# Designing a nanobody against a tetratricopeptide repeat protein

The target is a tetratricopeptide repeat protein from Streptomyces lunaelactis.

Target sequence: MCEQRLGKEDGTTVLATGNLAGSLFGLGEYRTALTLYQDMHRRRRRASGENSLVTLHAEANIAITLHKLGDYEEARAINADLLPRFERAAGKDHSGTTLTRSRLVMNLRALGRDEEADEVHGGIPRF

Starting nanobody, numbered sequentially rather than by an antibody scheme: EVQLVESGGGVVQPGGSLRLSCVASRIEFPNPRFAWYRQTPGNQRDWLATIFLEELLYYADSVKGRFTVSRDNAKNTVYLQMNSLRPEDTALYYCRDRNEKYWGQGTLVTVSS

Here is the predicted structure of the unmutated complex.
């Protein structure tokens, strides 16, 4: 089976897998998309390391998909771990960081943990 | 018929330890998507931990630092090592392929003084 020989971390192969996963996600095929996003994450982690931006984005896609599947606490745990890693890798204002913060808020609200969600969001501006 | 068989539950004192096992039969293994859950009477099942790939692990806040997931692909087995057990850890414990809907019978853990 050609599946057993797909161990190399080819950038073209990773990009093609990501496009397919995104299309499946857009079609609502979340369980299949999740399998592909997990494979992308594995490949990017091996090629670029655990904390590279490409690896963090791949891991974020797993959490997004889990949220769509209703697995809110698991998605929250991933995003809570990702947020400080994005901050260290790219800074607080980077889009990956701000998106992860927003997704963590969404996870918490879906879980009914609104006080924690408000803390992550940064609270109400003072005036 | 695909079966996930949990074992290793029992009665233990607060502060004690147990190791649970989840053995998969007729499921394609290794499976990077196994997860542990628990359920108290009258409540929904709570996610505890997931193993992604051999190296990537996530835990619920309630068990982080106390519970450890591992697996042995040669034995088609996933483990949950539970340390520093508390009375609130009393529950039926389940393992599942996270992407499938199969549930085993669970294994009961009772933490009581």
């Amino acid at each position: 089976m050609c599946e057993q020989r797909l161990g190399k971390e080819d950038g073209t192969t990773v990009l093609a897998t990501g496009n397919l996963a995104g299309s499946l996600f857009g079609l609502g095929e979340y369980r299949t998309a999740l399998t592909l996003y997990q494979d992308m994450h594995r490949r990017r982690r091996r090629a670029s390391g655990e904390n590279s931006l490409v690896t963090l984005h791949a891991e974020a896609n797993i959490a997004i998909t889990l949220h769509k599947l209703g697995d809110y606490e698991e998605a929250r745990a991933i995003n809570a771990d990702l947020l400080p890693r994005f901050e260290r890798a790219a800074g607080k204002d980077h889009s990956g960081t701000t998106l992860t913060r927003s997704r963590l808020v969404m996870n918490l609200r879906a879980l009914g943990r609104d006080e924690e969600a408000d803390e992550v969001h940064g609270g109400i501006p003072r005036f | 018929e695909v079966q996930l068989v949990e074992s290793g539950g029992g009665v233990v004192q607060p502060g004690g330890s147990l190791r649970l096992s989840c053995v998969a039969s007729r499921i394609e293994f290794p499976n990077p998507r196994f997860a542990w859950y628990r359920q108290t009477p009258g409540n929904q099942r709570d996610w505890l931990a997931t193993i992604f790939l051999e190296e990537l692990l996530y835990y619920a806040d309630s068990v982080k630092g106390r519970f450890t997931v591992s697996r042995d692909n040669a034995k088609n087995t996933v483990y949950l090592q539970m340390n520093s057990l508390r009375p609130e850890d009393t529950a039926l414990y389940y393992c599942r392929d996270r992407n499938e809907k199969y549930w085993g019978q669970g294994t009961l853990v009772t933490v009581s003084s």

All structures and binding outcomes here are computed predictions, and none has been measured.

## Arg98→Leu

Arg98, in the binder's CDR3, forms a salt bridge with target Glu74, hydrogen-bonds to Gln38 and rests against Leu66. The Arg98→Leu variant shows greatly reduced predicted binding. It has no reliable pose, but the likely cost in this starting design is losing a positive charge beside an acidic residue.

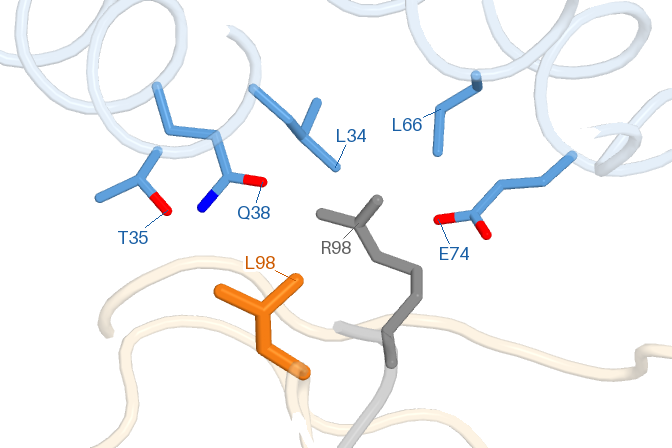
Arg98→Leu on the earlier pose, with the old side chain gray, the new one orange, and target residues including Gln38, Leu66 and Glu74 blue. Dashes in these pictures mark polar contacts in a single prediction; some don't hold up in repeat predictions, and the text doesn't count them.

## Leu53→Ser/Tyr58→Phe/Tyr59→Gln/Asn99→Ala

In CDR2, Leu53 leans on target Arg42, while Tyr58 hydrogen-bonds to target Glu59 and lies against Ile78 and Asp81. Binder Tyr59 and Asn99 only graze the surface. Together, these swaps sharply decrease predicted affinity. No dependable pose emerges, and although losing the Tyr58 hydroxyl may matter, no single swap can be blamed.

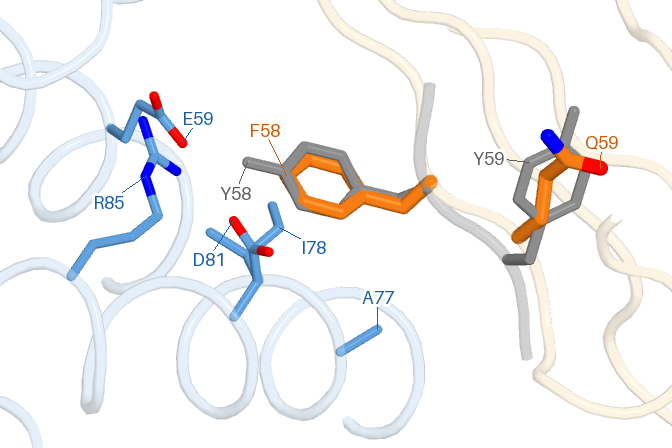
Tyr58→Phe/Tyr59→Gln beside target Glu59, Ala77, Ile78 and Asp81.

## Leu53→Trp/Tyr58→Leu/Tyr59→Asp/Arg98→Gly

This design replaces binder Leu53, Tyr58 and Arg98, which meet target Arg42, Glu59 and Glu74 respectively, along with the peripheral Tyr59. Given these swaps, the model expects diminished binding. The binder cannot be placed with confidence, perhaps because several polar anchors go at once.

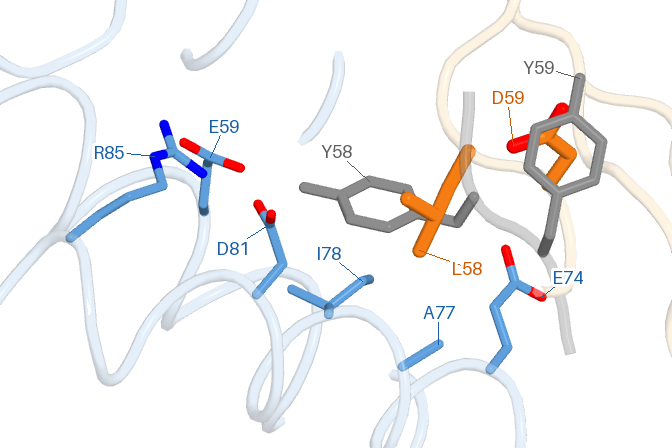
Tyr58→Leu/Tyr59→Asp near target Glu59, Glu74, Ile78 and Asp81.

## Thr50→Met

Thr50 in CDR2 hydrogen-bonds to target Glu74. With Thr50→Met applied, predicted binding is much reduced. There is no trustworthy pose to inspect, but methionine is longer and has no hydroxyl, so it probably suits this spot beside a carboxylate poorly.

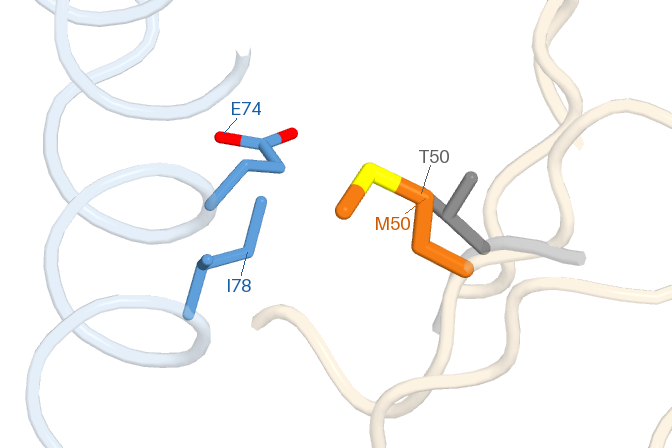
Thr50→Met beside target Glu74 and Ile78.

## Leu53→Ser

Binder Leu53 sets a hydrophobic side chain against target Arg42. Next to the baseline, still the starting design, the Leu53→Ser variant is predicted to bind far better, and it becomes the new baseline.

Ser53 makes no persistent contact, while binder Arg33 gains a salt bridge to target Asp71. Removing bulk beside Arg42 may let the binder settle more favorably. The result also suggests that Ser53 alone was not what harmed the earlier design containing it.

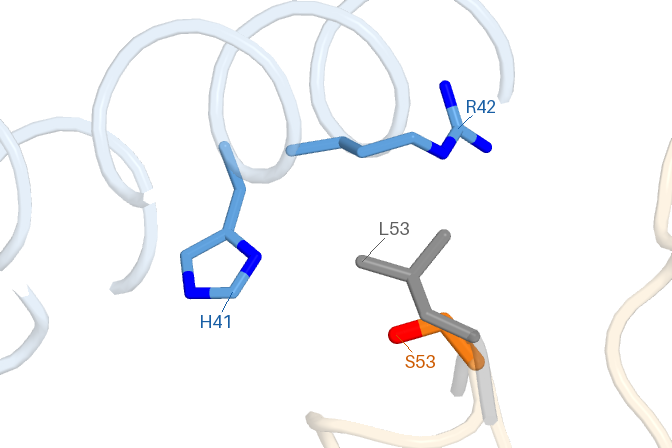
Leu53→Ser near target His41 and Arg42.

## Tyr59→Trp

Tyr59 in CDR2 only brushes target Arg76 and Ala77. The Tyr59→Trp variant shows reduced predicted binding. Tryptophan brushes the same residues just as lightly, so the contacts do not explain the loss.

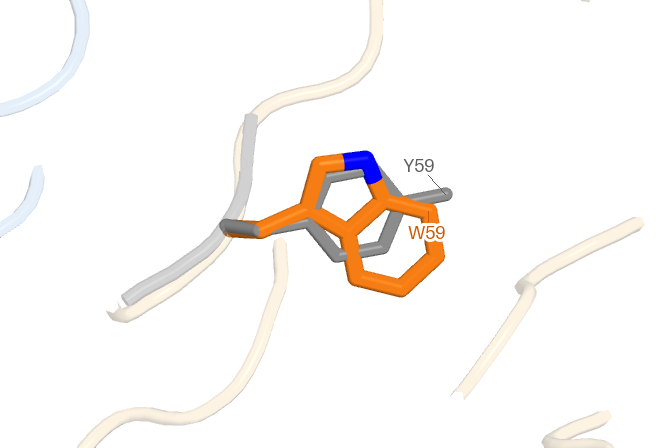
Tyr59→Trp, with no target residue close enough to draw.

## Arg33→Thr

Arg33 in CDR1 forms salt bridges with target Asp71 and Glu74, though it also sits near the target's positive Arg31. The Arg33→Thr swap decreases modelled affinity.

Thr33 hydrogen-bonds to target Gln38, and binder Phe29 and Tyr58 gain contacts, but binder Asp61 now lies near the like-charged target Glu73. The added contacts apparently cannot repay the lost charge pairing.

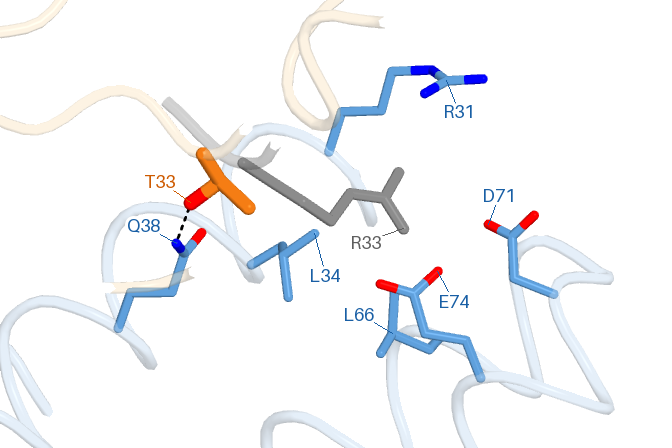
Arg33→Thr among target Arg31, Gln38, Asp71 and Glu74.

## Thr50→Pro

Binder Thr50 nestles against target Glu74 and hydrogen-bonds to it. Given Thr50→Pro, the model expects greatly diminished binding, with no settled pose. Proline may distort the backbone, but its shared outcome with methionine points to the missing hydroxyl as a plausible common cause.

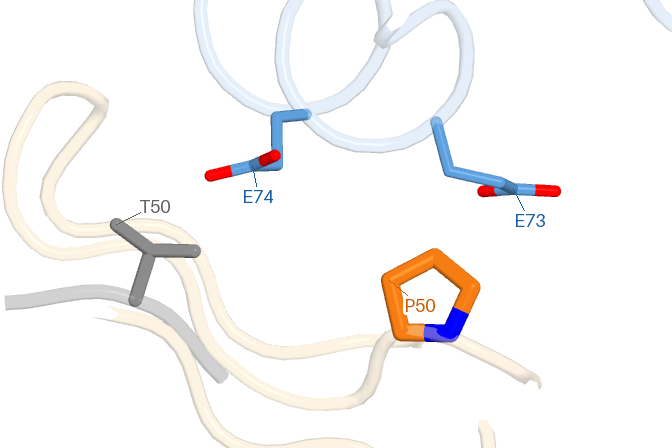
Thr50→Pro on the earlier pose, beside target Glu73 and Glu74.

## Phe29→Val/Pro32→Asn/Glu54→Ser/Lys101→Asn

These binder residues span CDR1 (Phe29, Pro32), CDR2 (Glu54) and CDR3 (Lys101), and none holds a lasting contact with the target. With the swaps applied, predicted binding is enhanced, and all four join Ser53 in the baseline.

Ser54 now rests on target Gln38, and Asn101 skims target Arg31, while Val29 and Asn32 stay unengaged. Binder Ser53 gains backbone hydrogen bonds with target Gln38 and Arg42, plus a side-chain bond to Gln38. A small neutral residue at 54 may let the loop approach this helix, although no swap is tested alone.

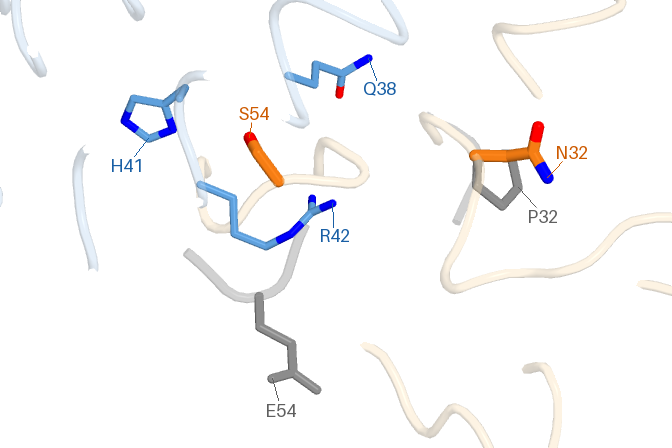
Glu54→Ser/Pro32→Asn, with the old binder laid onto the new pose, and target Gln38, His41 and Arg42.

## Ser54→Arg

Binder Ser54 sits against target Gln38. Next to the baseline, the Ser54→Arg variant is predicted to bind far worse.

Arg54 finds no stable partner, and neighboring Ser53 loses its hydrogen bonds to target Gln38 and Arg42. A new salt bridge from binder Arg96 to target Asp71 does not compensate. The long, positive side chain probably keeps the loop from seating closely.

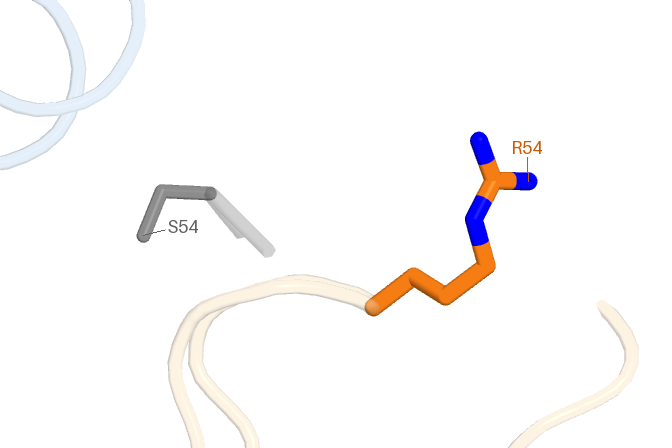
Ser54→Arg, with the old binder laid onto the new pose and no target residue near enough to draw.

## Phe52→Tyr/Ser54→Ala/Glu55→Ala/Tyr58→Phe

In CDR2, Phe52 fits against target Gln38, Leu66 and Ile78, Ser54 touches target Gln38, Glu55 grazes target Arg45, and Tyr58 hydrogen-bonds to target Glu59 and Asp81. This variant shows greatly reduced predicted binding.

The pose shifts, and Tyr52 hydrogen-bonds to target Glu74, but Ser53 loses its bonds to target Gln38. Phe58 keeps the ring's packing without tyrosine's hydrogen bonds. Hydroxyl placement may therefore matter, though the swaps cannot be separated.

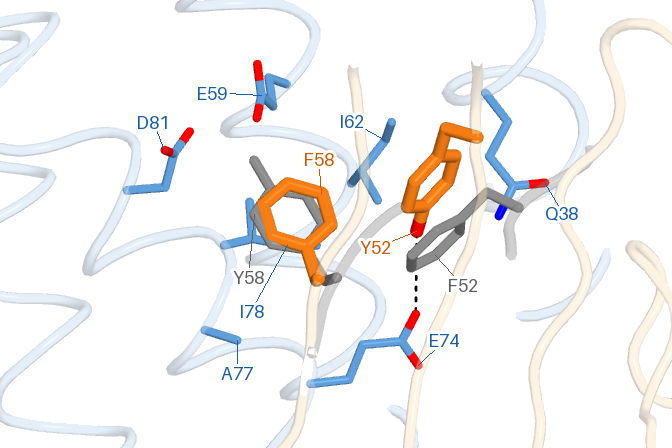
Phe52→Tyr/Tyr58→Phe among target Gln38, Glu59, Glu74, Ile78 and Asp81.

## Phe52→Tyr/Ser53→His/Glu55→Gly/Arg98→Tyr

Besides Phe52 and Glu55, this design changes binder Ser53, bonded to target Gln38 and Arg42, and binder Arg98, now paired with target Asp71 and Glu74. The swaps sharply decrease predicted affinity and leave no reliable pose. Extra bulk at 53 is one possible cause, consistent with serine outperforming leucine.

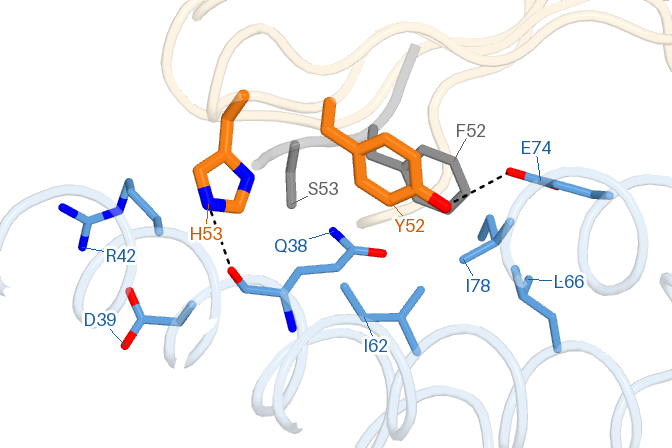
Phe52→Tyr/Ser53→His near target Gln38, Arg42, Leu66 and Ile78.

## Phe52→Leu

The ring of binder Phe52 spans target Gln38 and the hydrophobic Leu66 and Ile78. Given Phe52→Leu, the model expects much weaker binding.

Leucine reaches only Gln38. Binder Tyr58 also loses its hold on target Asp81, and binder Asp61 its salt bridge to target Arg76. Hydrophobicity alone seems insufficient here, and the ring's size and shape probably support contacts farther away.

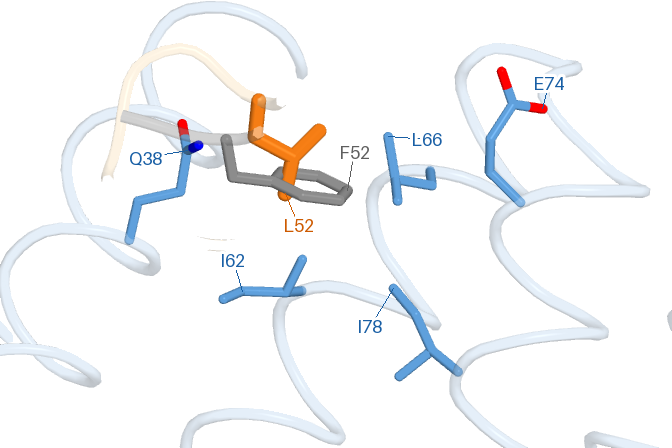
Phe52→Leu among target Gln38, Ile62, Leu66 and Ile78.

## Arg33→Ser/Phe52→Leu/Ser53→Phe/Ser54→Asp

Binder Arg33 pairs with target Asp71 and Glu74, while binder residues 52 to 54 gather around target Gln38. With these swaps applied, predicted binding is greatly reduced.

In a shifted pose, Phe53 lies against target Gln38 and Arg42, and Asp54 forms a salt bridge with target Arg45, but binder Leu56 loses its packing. Phe52→Leu is costly alone and could account for much of the drop.

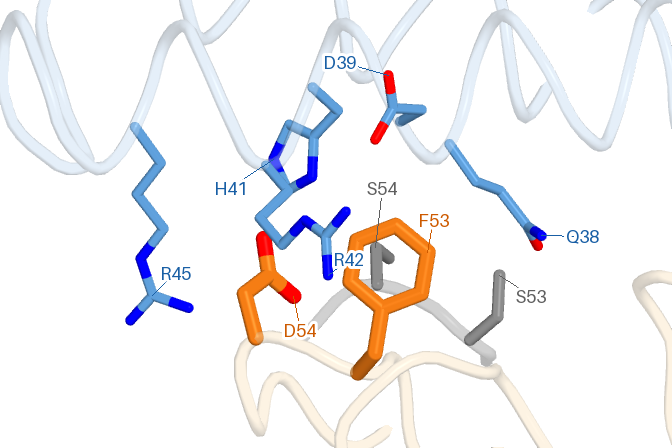
Ser53→Phe/Ser54→Asp beside target Gln38, Arg42 and Arg45.

## Leu56→Ser

Leu56 in CDR2 presses against target His41 and Glu59. Next to the baseline, the Leu56→Ser variant is predicted to bind far worse.

The pose shifts, Ser56 merely grazes target Arg45, and binder Ser53 and Ser54 lose contacts around target Gln38. Leucine's nonpolar bulk likely braces the loop, even though its partners are polar.

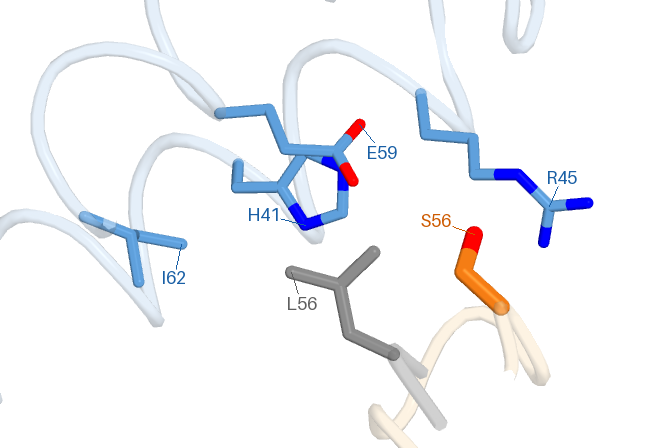
Leu56→Ser near target His41, Arg45 and Glu59.

## Ser54→Asp/Leu56→Phe/Asn99→Lys/Asn101→Asp

Binder Ser54 touches target Gln38, and Leu56 meets target His41 and Glu59. In CDR3, Asn99 makes a backbone hydrogen bond with target Arg31, which Asn101 skims. This variant shows much lower predicted binding.

Phe56 spreads onto target Arg45 and Glu50 as well, and Asp101 pairs with target Arg31. However, the pose shifts and binder Arg33, Phe52 and Ser53 each lose contacts, suggesting that the local gains cost the overall fit.

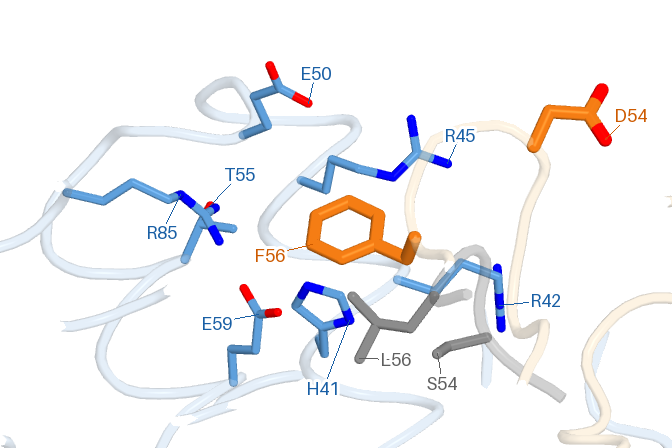
Leu56→Phe/Ser54→Asp near target His41, Arg45, Glu50 and Glu59.

## Arg98→Leu on the updated baseline

Binder Arg98 here forms salt bridges with target Asp71 and Glu74. The Arg98→Leu swap leaves predicted affinity about the same and is not carried forward.

The binder adopts a different pose, with Leu98 just reaching target His41. The contacts do not explain this tolerance, but the contrast with the starting design suggests that the value of Arg98 depends on the surrounding sequence.

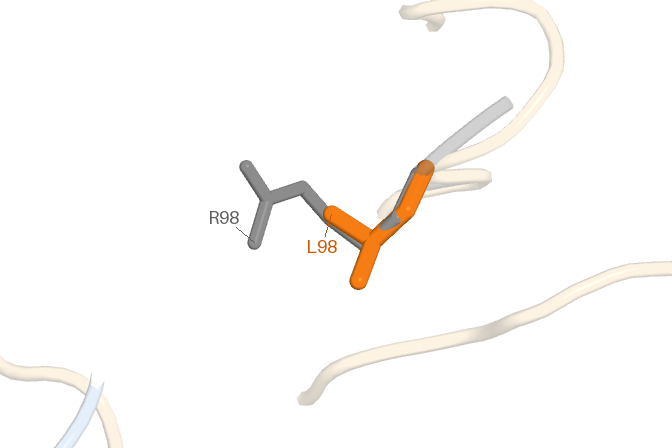
Arg98→Leu, with the old binder laid onto the new pose and no target residue within drawing range.

## What the predictions favor

The best design carries Phe29→Val/Pro32→Asn/Leu53→Ser/Glu54→Ser/Lys101→Asn. It is predicted to bind far better than the start, with moderate confidence in its interface.

Final sequence: EVQLVESGGGVVQPGGSLRLSCVASRIEVPNNRFAWYRQTPGNQRDWLATIFSSELLYYADSVKGRFTVSRDNAKNTVYLQMNSLRPEDTALYYCRDRNENYWGQGTLVTVSS

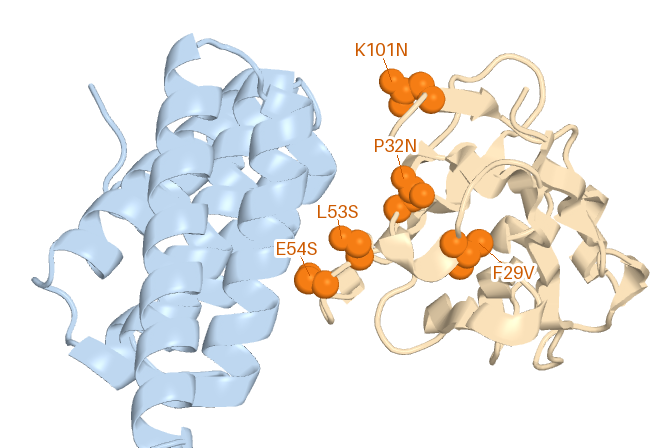
The final complex, with the target pale blue, the binder pale orange and the changed side chains as orange spheres.

The predictions favor a closely seated CDR2. That means phenylalanine at 52 against target Leu66 and Ile78, leucine at 56 against target His41 and Glu59, and small serines at 53 and 54 beside target Gln38. Binder Thr50 supplies a hydroxyl to target Glu74. Binder Tyr58 does likewise for target Glu59 and Asp81, though it is never changed alone.

The target's acidic Asp71 and Glu74 favor arginine at binder position 33 and, depending on context, at 98. In the binder's framework, Trp47 covers target Glu73, Glu74 and Ala77, and Asp61 pairs with target Arg76, but neither is tested.

The predictions argue against bulk at 53 or 54, smaller side chains at 52 or 56, tryptophan at 59, and losing the hydroxyl at 50 or the charge at 33. New salt bridges elsewhere do not appear to repay an unseated CDR2.